The target is a Streptomyces protein annotated as a diacylglyceryl transferase, possibly just one domain of it. Its binding site combines a largely nonpolar helical surface with a neighbouring loop.

Target sequence: MIRVRRQRAERRQMMTAEAEVLAELRRLRVQLPQLSGALAASVDGLVLAQDAMSEAEPLAALTAAALGVAQRLTDTAGRGAFHELLLRGDEGYVATYAAGSSAVLTLLAQPRINVGRLHLEARRASARIGDLVDGSLGRLETP

Starting minibinder, 63 residues: MTYRELRIAAIRRTLRVVRRELAKYGISVEDLETGDIERRKREEAAGLLVAYAHFKAKLAALQ

Here is the predicted structure of the unmutated complex.
């Protein structure tokens, strides 16, 4: 009885955190209309929320992998902790931002996007997402 | 499901995706287990191999 109620409460808390993160992704896409997709995932590749992201699970895994390499790169180069990564392809950008200690925000952007505005708005959103996720994950870690 | 269990599941899924990407370079699970990878393949897939090692270590630390 108590175990079932506790598991139900944890599920609601996870759903609430995911809904709040999704709201942040949607707000960000309103601020930056040239975003074609937004994904929040854990540093382990768990999808937390997505908006307009058709390949969310494989992209979450690939961005987690890229984060692992990027963290080693910034550390090896003496540049400290990872903050953000901007990848430019022929059809636009993949931009990944640290979101607290446990999450990453990944944005797909059209090639004409203003990169300065992208970074500014994404850093603000990733900070809010980090606060949301670190708060929720801290509560789930407690037995 | 505990947070530790969620992390383990996510890392296993991430490793499956990384292995699928490595397979596109002709690098099999057996090659990963033995470490016997042709130099050209190792160079072409270097980032994926770093990611693979990274998540293998994370998984081991949680078990």
């Amino acid at each position: 009885m108590i175990r079932v109620r506790r598991q139900r409460a944890e599920r609601r808390q996870m759903m609430t955190a995911e809904a709040e993160v999704l709201a942040e992704l949607r707000r960000l896409r309103v601020q930056l209309p040239q975003l074609s997709g937004a994904l929040a995932a854990s540093v382990d590749g768990l999808v937390l929320a997505q908006d307009a992201m058709s390949e969310a699970e494989p992209l979450a895994a690939l961005t987690a992998a890229a984060l692992g390499v990027a963290q080693r790169l910034t550390d090896t180069a003496g540049r400290g902790a990872f903050h953000e990564l901007l990848l430019r392809g022929d059809e636009g950008y993949v931009a990944t931002y640290a979101a607290g200690s446990s999450a990453v925000l990944t944005l797909l952007a059209q090639p004409r996007i203003n990169v300065g505005r992208l970074h500014l708005e994404a850093r603000r959103a990733s900070a809010r997402i980090g606060d949301l996720v670190d708060g929720s994950l801290g509560r789930l870690e407690t037995p | 499901m505990t947070y530790r269990e969620l992390r383990i599941a996510a890392i296993r899924r991430t490793l499956r995706v990384v292995r699928r990407e490595l397979a596109k370079y002709g690098i099999s699970v057996e090659d990963l287990e033995t470490g016997d990878i042709e130099r050209r393949k190792r160079e072409e897939a270097a980032g994926l191999l770093v990611a693979y090692a990274h998540f293998k270590a994370k998984l081991a630390a949680l078990q």

On the target, the loop ran from Val43 to Leu46 and included the acidic Asp44. The helical surface stretched from Glu57 to Val69, and Leu137, Leu140 and Glu141 formed a further patch. The binder met this site with helices 1 and 3.

All structures and outcomes here were computed, and none came from binding measurements. Each mutant was compared with the parent sequence, meaning the best design up to that point.

## Position 58

The first swap was lysine 58 to tyrosine, in binder helix 3, where the lysine formed a salt bridge with target Asp44. Computed binding went down, and the swap was dropped. The mutant could not be placed reliably on the target, but removing a positive charge beside the aspartate is a plausible cause.

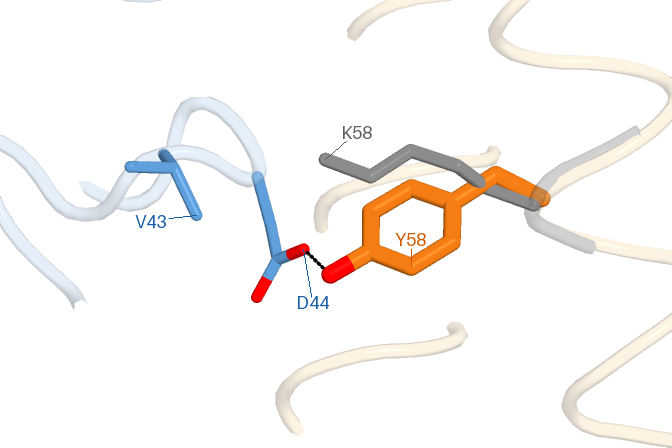
Lysine 58 to tyrosine, with the old side chain in gray, the new one in orange, and target Val43 and Asp44 in blue. In every panel, a dashed line is a polar contact in that particular model; the text counts only contacts that most of the models share.

## Position 3

In binder helix 1, Tyr3 lay against target Leu137, Leu140 and Glu141. With tyrosine 3 to methionine, predicted affinity rose sharply, and this mutant became the parent sequence. Met3 kept contact with Leu137 and Glu141 while the binder shifted. Binder Arg13, Thr14 and Val17 reached target Leu46, Gly45 and Glu57 respectively, and some packing on target Ala61, Ala65 and Val69 was lost. A flexible side chain in place of the rigid ring may have let helix 1 settle better.

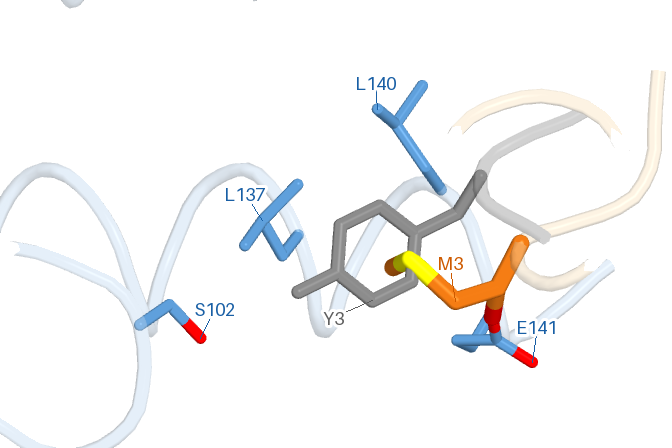
Tyrosine 3 to methionine, with target Ser102, Leu137, Leu140 and Glu141.

## Position 21

Glutamate 21 to histidine changed a helix 1 residue that touched target Pro58 and sat near the like charge of target Glu55. The mutant was predicted to bind more tightly and was carried forward. His21 hydrogen-bonded to target Glu57 and packed against both it and Pro58, while binder Arg7 and Ala10 gained packing on target Asp44. Relief of repulsion near this acidic stretch probably contributed.

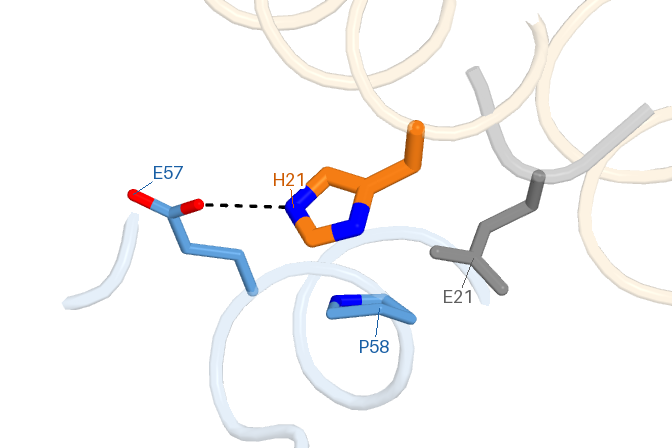
Glutamate 21 to histidine, with target Glu57 and Pro58.

## Position 55, tyrosine

Phe55, in binder helix 3, rested on target Asp44, Gly45 and Ala61. Phenylalanine 55 to tyrosine was inferior by the score and was not kept. The tyrosine added hydrogen bonds to the backbone of target Ala61 and Ala65, but binder His21 lost its hydrogen bond, and Arg7 and Ala10 their packing on Asp44. Fitting a hydroxyl here may have cost more than its bonds returned.

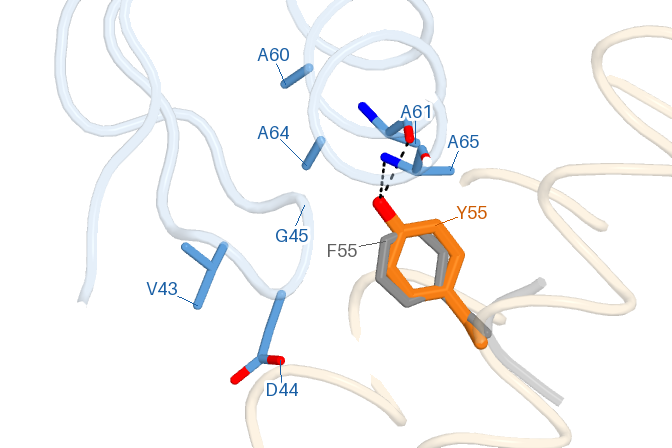
Phenylalanine 55 to tyrosine, with target residues including Asp44, Gly45, Ala61 and Ala65.

## Position 51, threonine

Alanine 51 to threonine enlarged a helix 3 residue that sat against target Ala61. Predicted affinity fell steeply, so alanine stayed. Thr51 met target Ala65 instead, and the binder moved, losing the bonds from its Arg20 and His21 to target Glu57. There was probably too little room for a branched side chain.

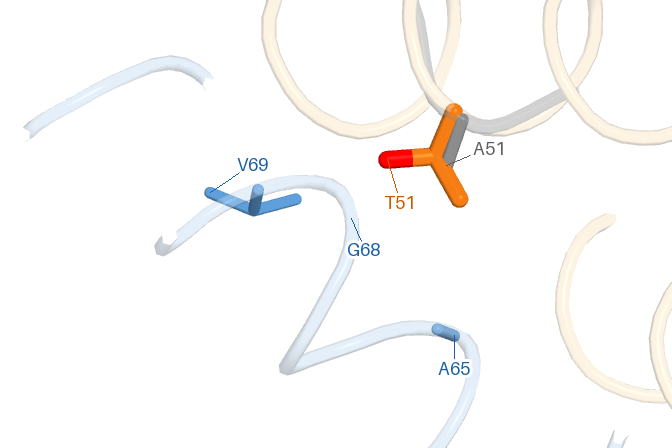
Alanine 51 to threonine, with the old binder laid onto the new pose beside target Ala65, Gly68 and Val69.

## Position 14

From binder helix 1, Thr14 hydrogen-bonded to the backbone of target Asp44 and touched Gly45. Swapping threonine 14 to glutamine sent computed binding far down, and the parent sequence stood. No dependable model of the complex emerged. A short hydroxyl side chain may reach the loop backbone in a way the longer amide cannot.

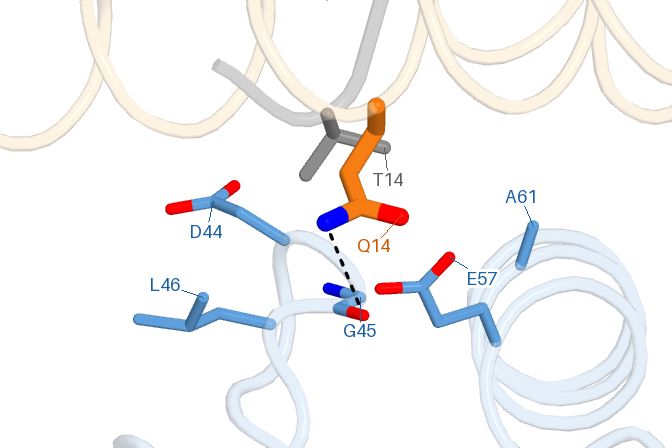
Threonine 14 to glutamine, with target Asp44, Gly45, Leu46, Glu57 and Ala61.

## Position 7, glutamine

Arginine 7 to glutamine replaced a helix 1 residue that both packed against target Asp44 and formed a salt bridge with it. This mutant was predicted to bind more weakly and was set aside. Gln7 only grazed the aspartate, which suggests that arginine's charge and reach mattered.

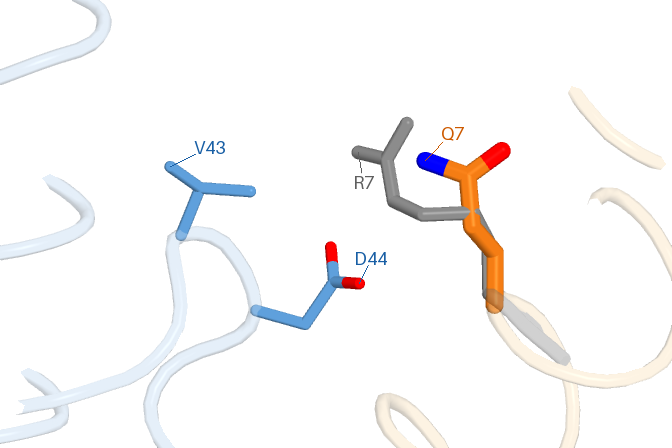
Arginine 7 to glutamine, with target Val43 and Asp44.

## Position 55, tryptophan

The binder ring lying over target Asp44, Gly45 and Ala61 was enlarged by swapping phenylalanine 55 to tryptophan. The result was far inferior by the score, and phenylalanine remained. Trp55 contacted target Asp44, Ala64 and Ala65 and hydrogen-bonded to the Ala61 backbone. However, binder Lys58 lost its salt bridge to Asp44 and its hydrogen bond to the target Val43 backbone, so the bulkier ring seems to have disturbed a useful neighbour.

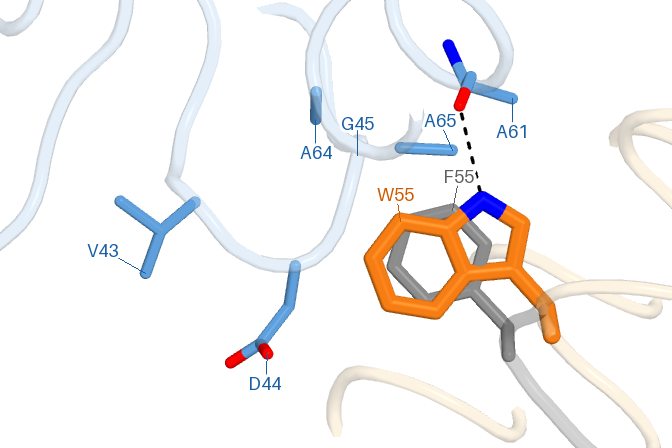
Phenylalanine 55 to tryptophan, with target Val43, Asp44, Gly45, Ala61, Ala64 and Ala65.

## Position 7, leucine

Arginine 7 to leucine put a nonpolar side chain where the binder had paired charges with target Asp44. Computed binding dropped a long way, and the swap was discarded. The binder's placement was uncertain, though leucine would presumably cover the carboxylate without offering it a polar partner.

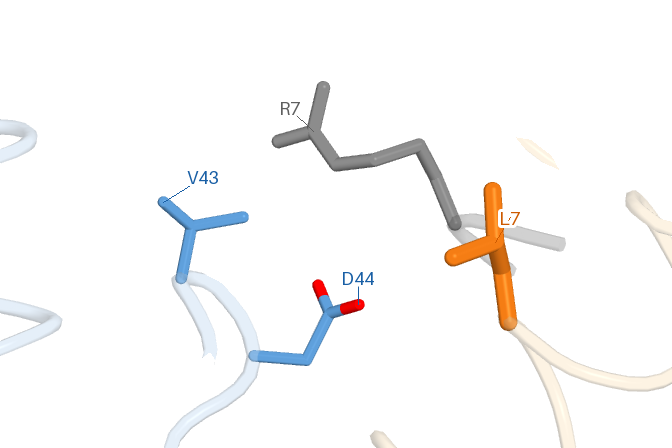
Arginine 7 to leucine, with target Val43 and Asp44.

## Position 7, asparagine

With arginine 7 to asparagine, a short neutral amide replaced the same partner of target Asp44. The mutant was predicted to bind much more weakly, so arginine was retained. Asn7 hardly reached Asp44, and binder Phe55 came away from target Gly45. Asparagine is shorter than glutamine, which may explain its larger penalty.

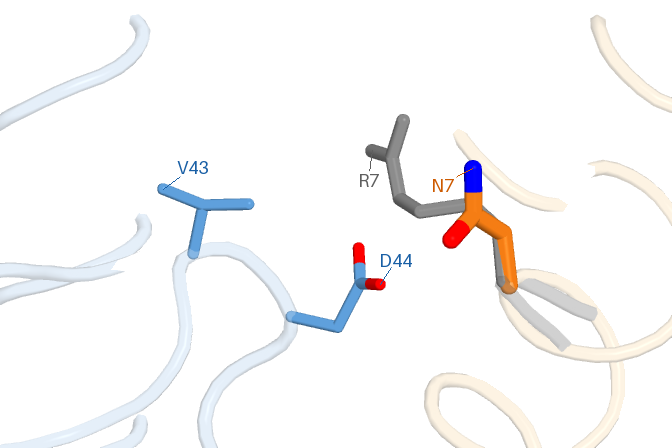
Arginine 7 to asparagine, with target Val43 and Asp44.

## Position 51, valine

Alanine 51 to valine added nonpolar bulk where the binder met target Ala61. A large fall in predicted affinity ruled it out. The model gave no trustworthy arrangement of the complex, but since valine and threonine have similar shapes, crowding is a likelier shared cause than polarity.

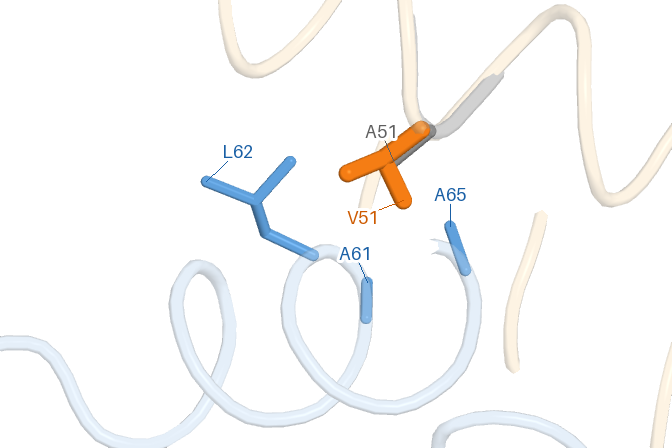
Alanine 51 to valine, with the mutant laid onto the earlier design's pose beside target Ala61, Leu62 and Ala65.

## Position 48

Leu48, in binder helix 3, touched target Pro58. On swapping leucine 48 to tryptophan, computed binding went up, giving a new parent sequence. Trp48 spanned target Pro58 and Leu62, and the broader nonpolar contact probably helped. Binder Arg13 also gained a salt bridge to target Glu57, while Thr14 and Phe55 reached target Ala61 and Ala64 respectively. The gain came even though binder His21 lost its hydrogen bond, and Arg7 and Ala10 their packing on Asp44.

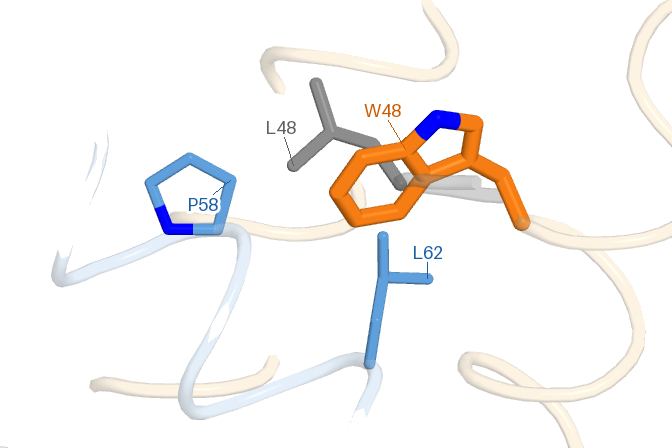
Leucine 48 to tryptophan, with target Pro58 and Leu62.

## Position 11

Isoleucine 11 to aspartate altered a helix 1 residue that leaned on target Asp44. By the score this mutant was greatly inferior, and it went no further. Asp11 still touched Asp44, bringing negative charges together, and binder Thr14 and Phe55 lost some packing. Repulsion is the most likely explanation.

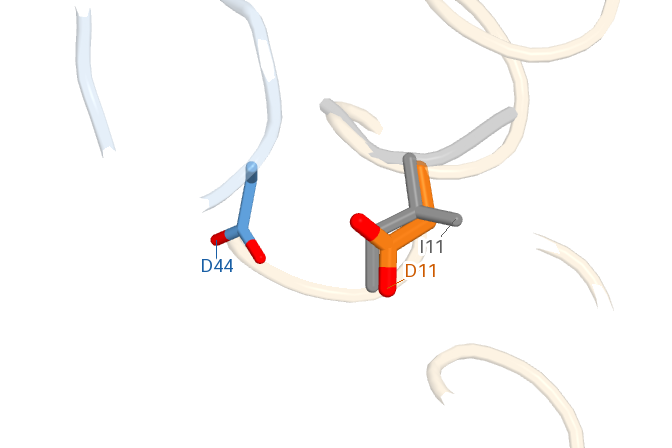
Isoleucine 11 to aspartate, with target Asp44.

## Position 10, leucine

In the parent sequence, Ala10 of helix 1 made only glancing contact with target Asp44 and Leu46. Predicted affinity fell heavily with alanine 10 to leucine, and the swap was rejected. Leu10 packed against Leu46, while binder Phe55 lost touch with target Ala65. These modest changes do not explain so large a drop.

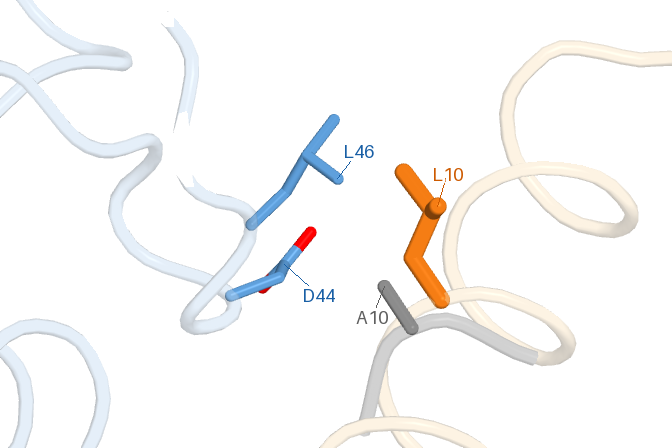
Alanine 10 to leucine, with target Asp44 and Leu46.

## Position 50

Valine 50 to leucine lengthened a helix 3 side chain that just brushed target Val69. Computed binding was essentially unchanged, and valine stayed. Leu50 made fuller contact with Val69, perhaps too far toward the edge of the interface to matter.

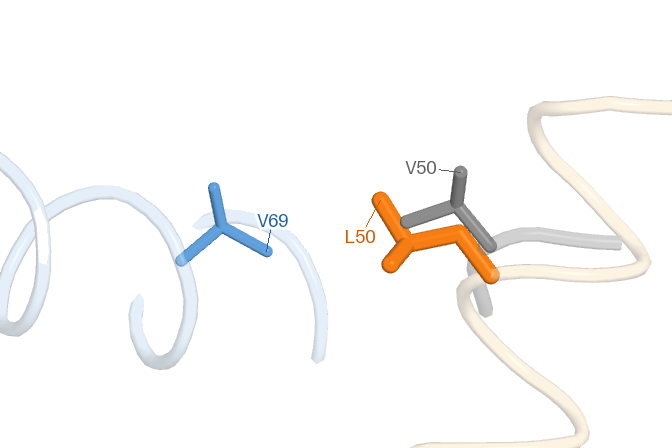
Valine 50 to leucine, with target Val69.

## Position 6

Leu6, in binder helix 1, scarcely met target Leu140. The leucine 6 to methionine mutant was predicted to bind about as tightly as the parent sequence and was not adopted. Met6 did settle against Leu140, but the contact apparently added little.

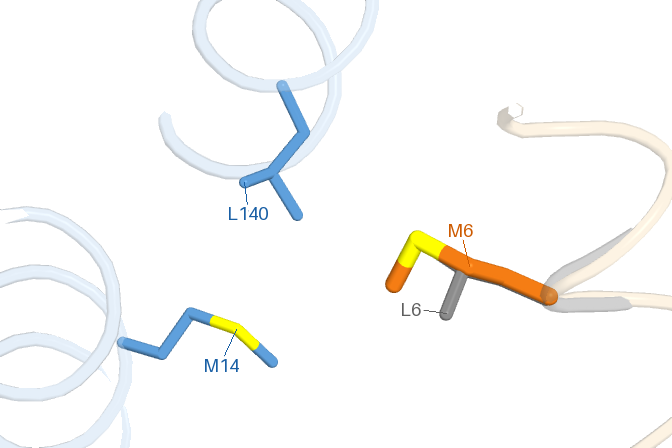
Leucine 6 to methionine, with target Met14 and Leu140.

## Position 10, isoleucine

Alanine 10 to isoleucine enlarged the binder residue that skimmed target Asp44 and Leu46. Predicted affinity held about level, and the parent sequence was kept. Ile10 packed against both residues, possibly offset by the contacts that binder Thr14 lost with target Gly45, and Phe55 with Gly45 and Ala65. The contrast with leucine suggests that shape mattered here more than size.

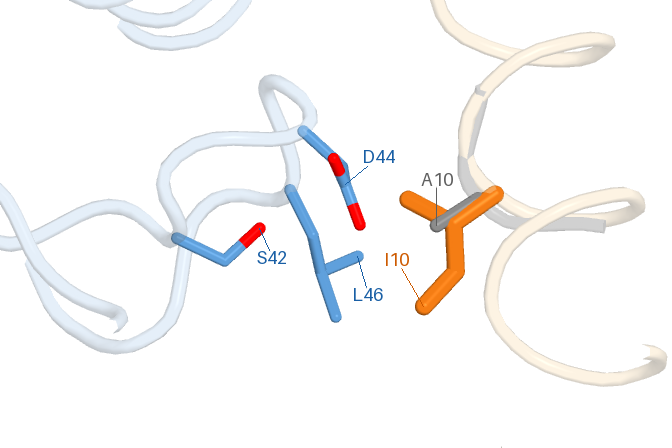
Alanine 10 to isoleucine, with target Ser42, Asp44 and Leu46.

## The resulting design

The best design combined tyrosine 3 to methionine, glutamate 21 to histidine and leucine 48 to tryptophan. It was predicted to bind far more tightly than the starting design, with a confidently modelled interface.

Final sequence: MTMRELRIAAIRRTLRVVRRHLAKYGISVEDLETGDIERRKREEAAGWLVAYAHFKAKLAALQ

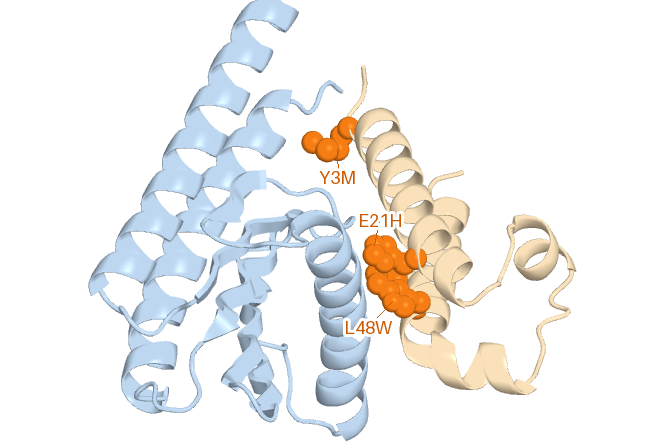
The final complex, with the target in pale blue, the binder in pale orange, and side chains that differ from the start as orange spheres.

## What the predictions favored

The predictions favored a binder that surrounded target Asp44 and its loop with positive side chains at positions 7 and 58, nonpolar isoleucine at 11, and threonine at 14 bonded to the backbone. Against the target's helical surface, they preferred a small alanine at 51, an unsubstituted phenylalanine ring at 55 and a broad tryptophan at 48. Flexible methionine suited position 3 better than tyrosine. Histidine suited 21 better than glutamate, near the salt bridges from binder Arg13 and Arg20 to target Glu57, although neither arginine was itself tested.

The swaps to avoid were those that removed positive charge or added negative charge near target Asp44, enlarged binder residues 14, 51 or 55, or placed leucine at 10. Extra packing at 6 and 50 brought no clear gain, and new hydrogen bonds at 55 did not raise predicted affinity when existing contacts were lost alongside them.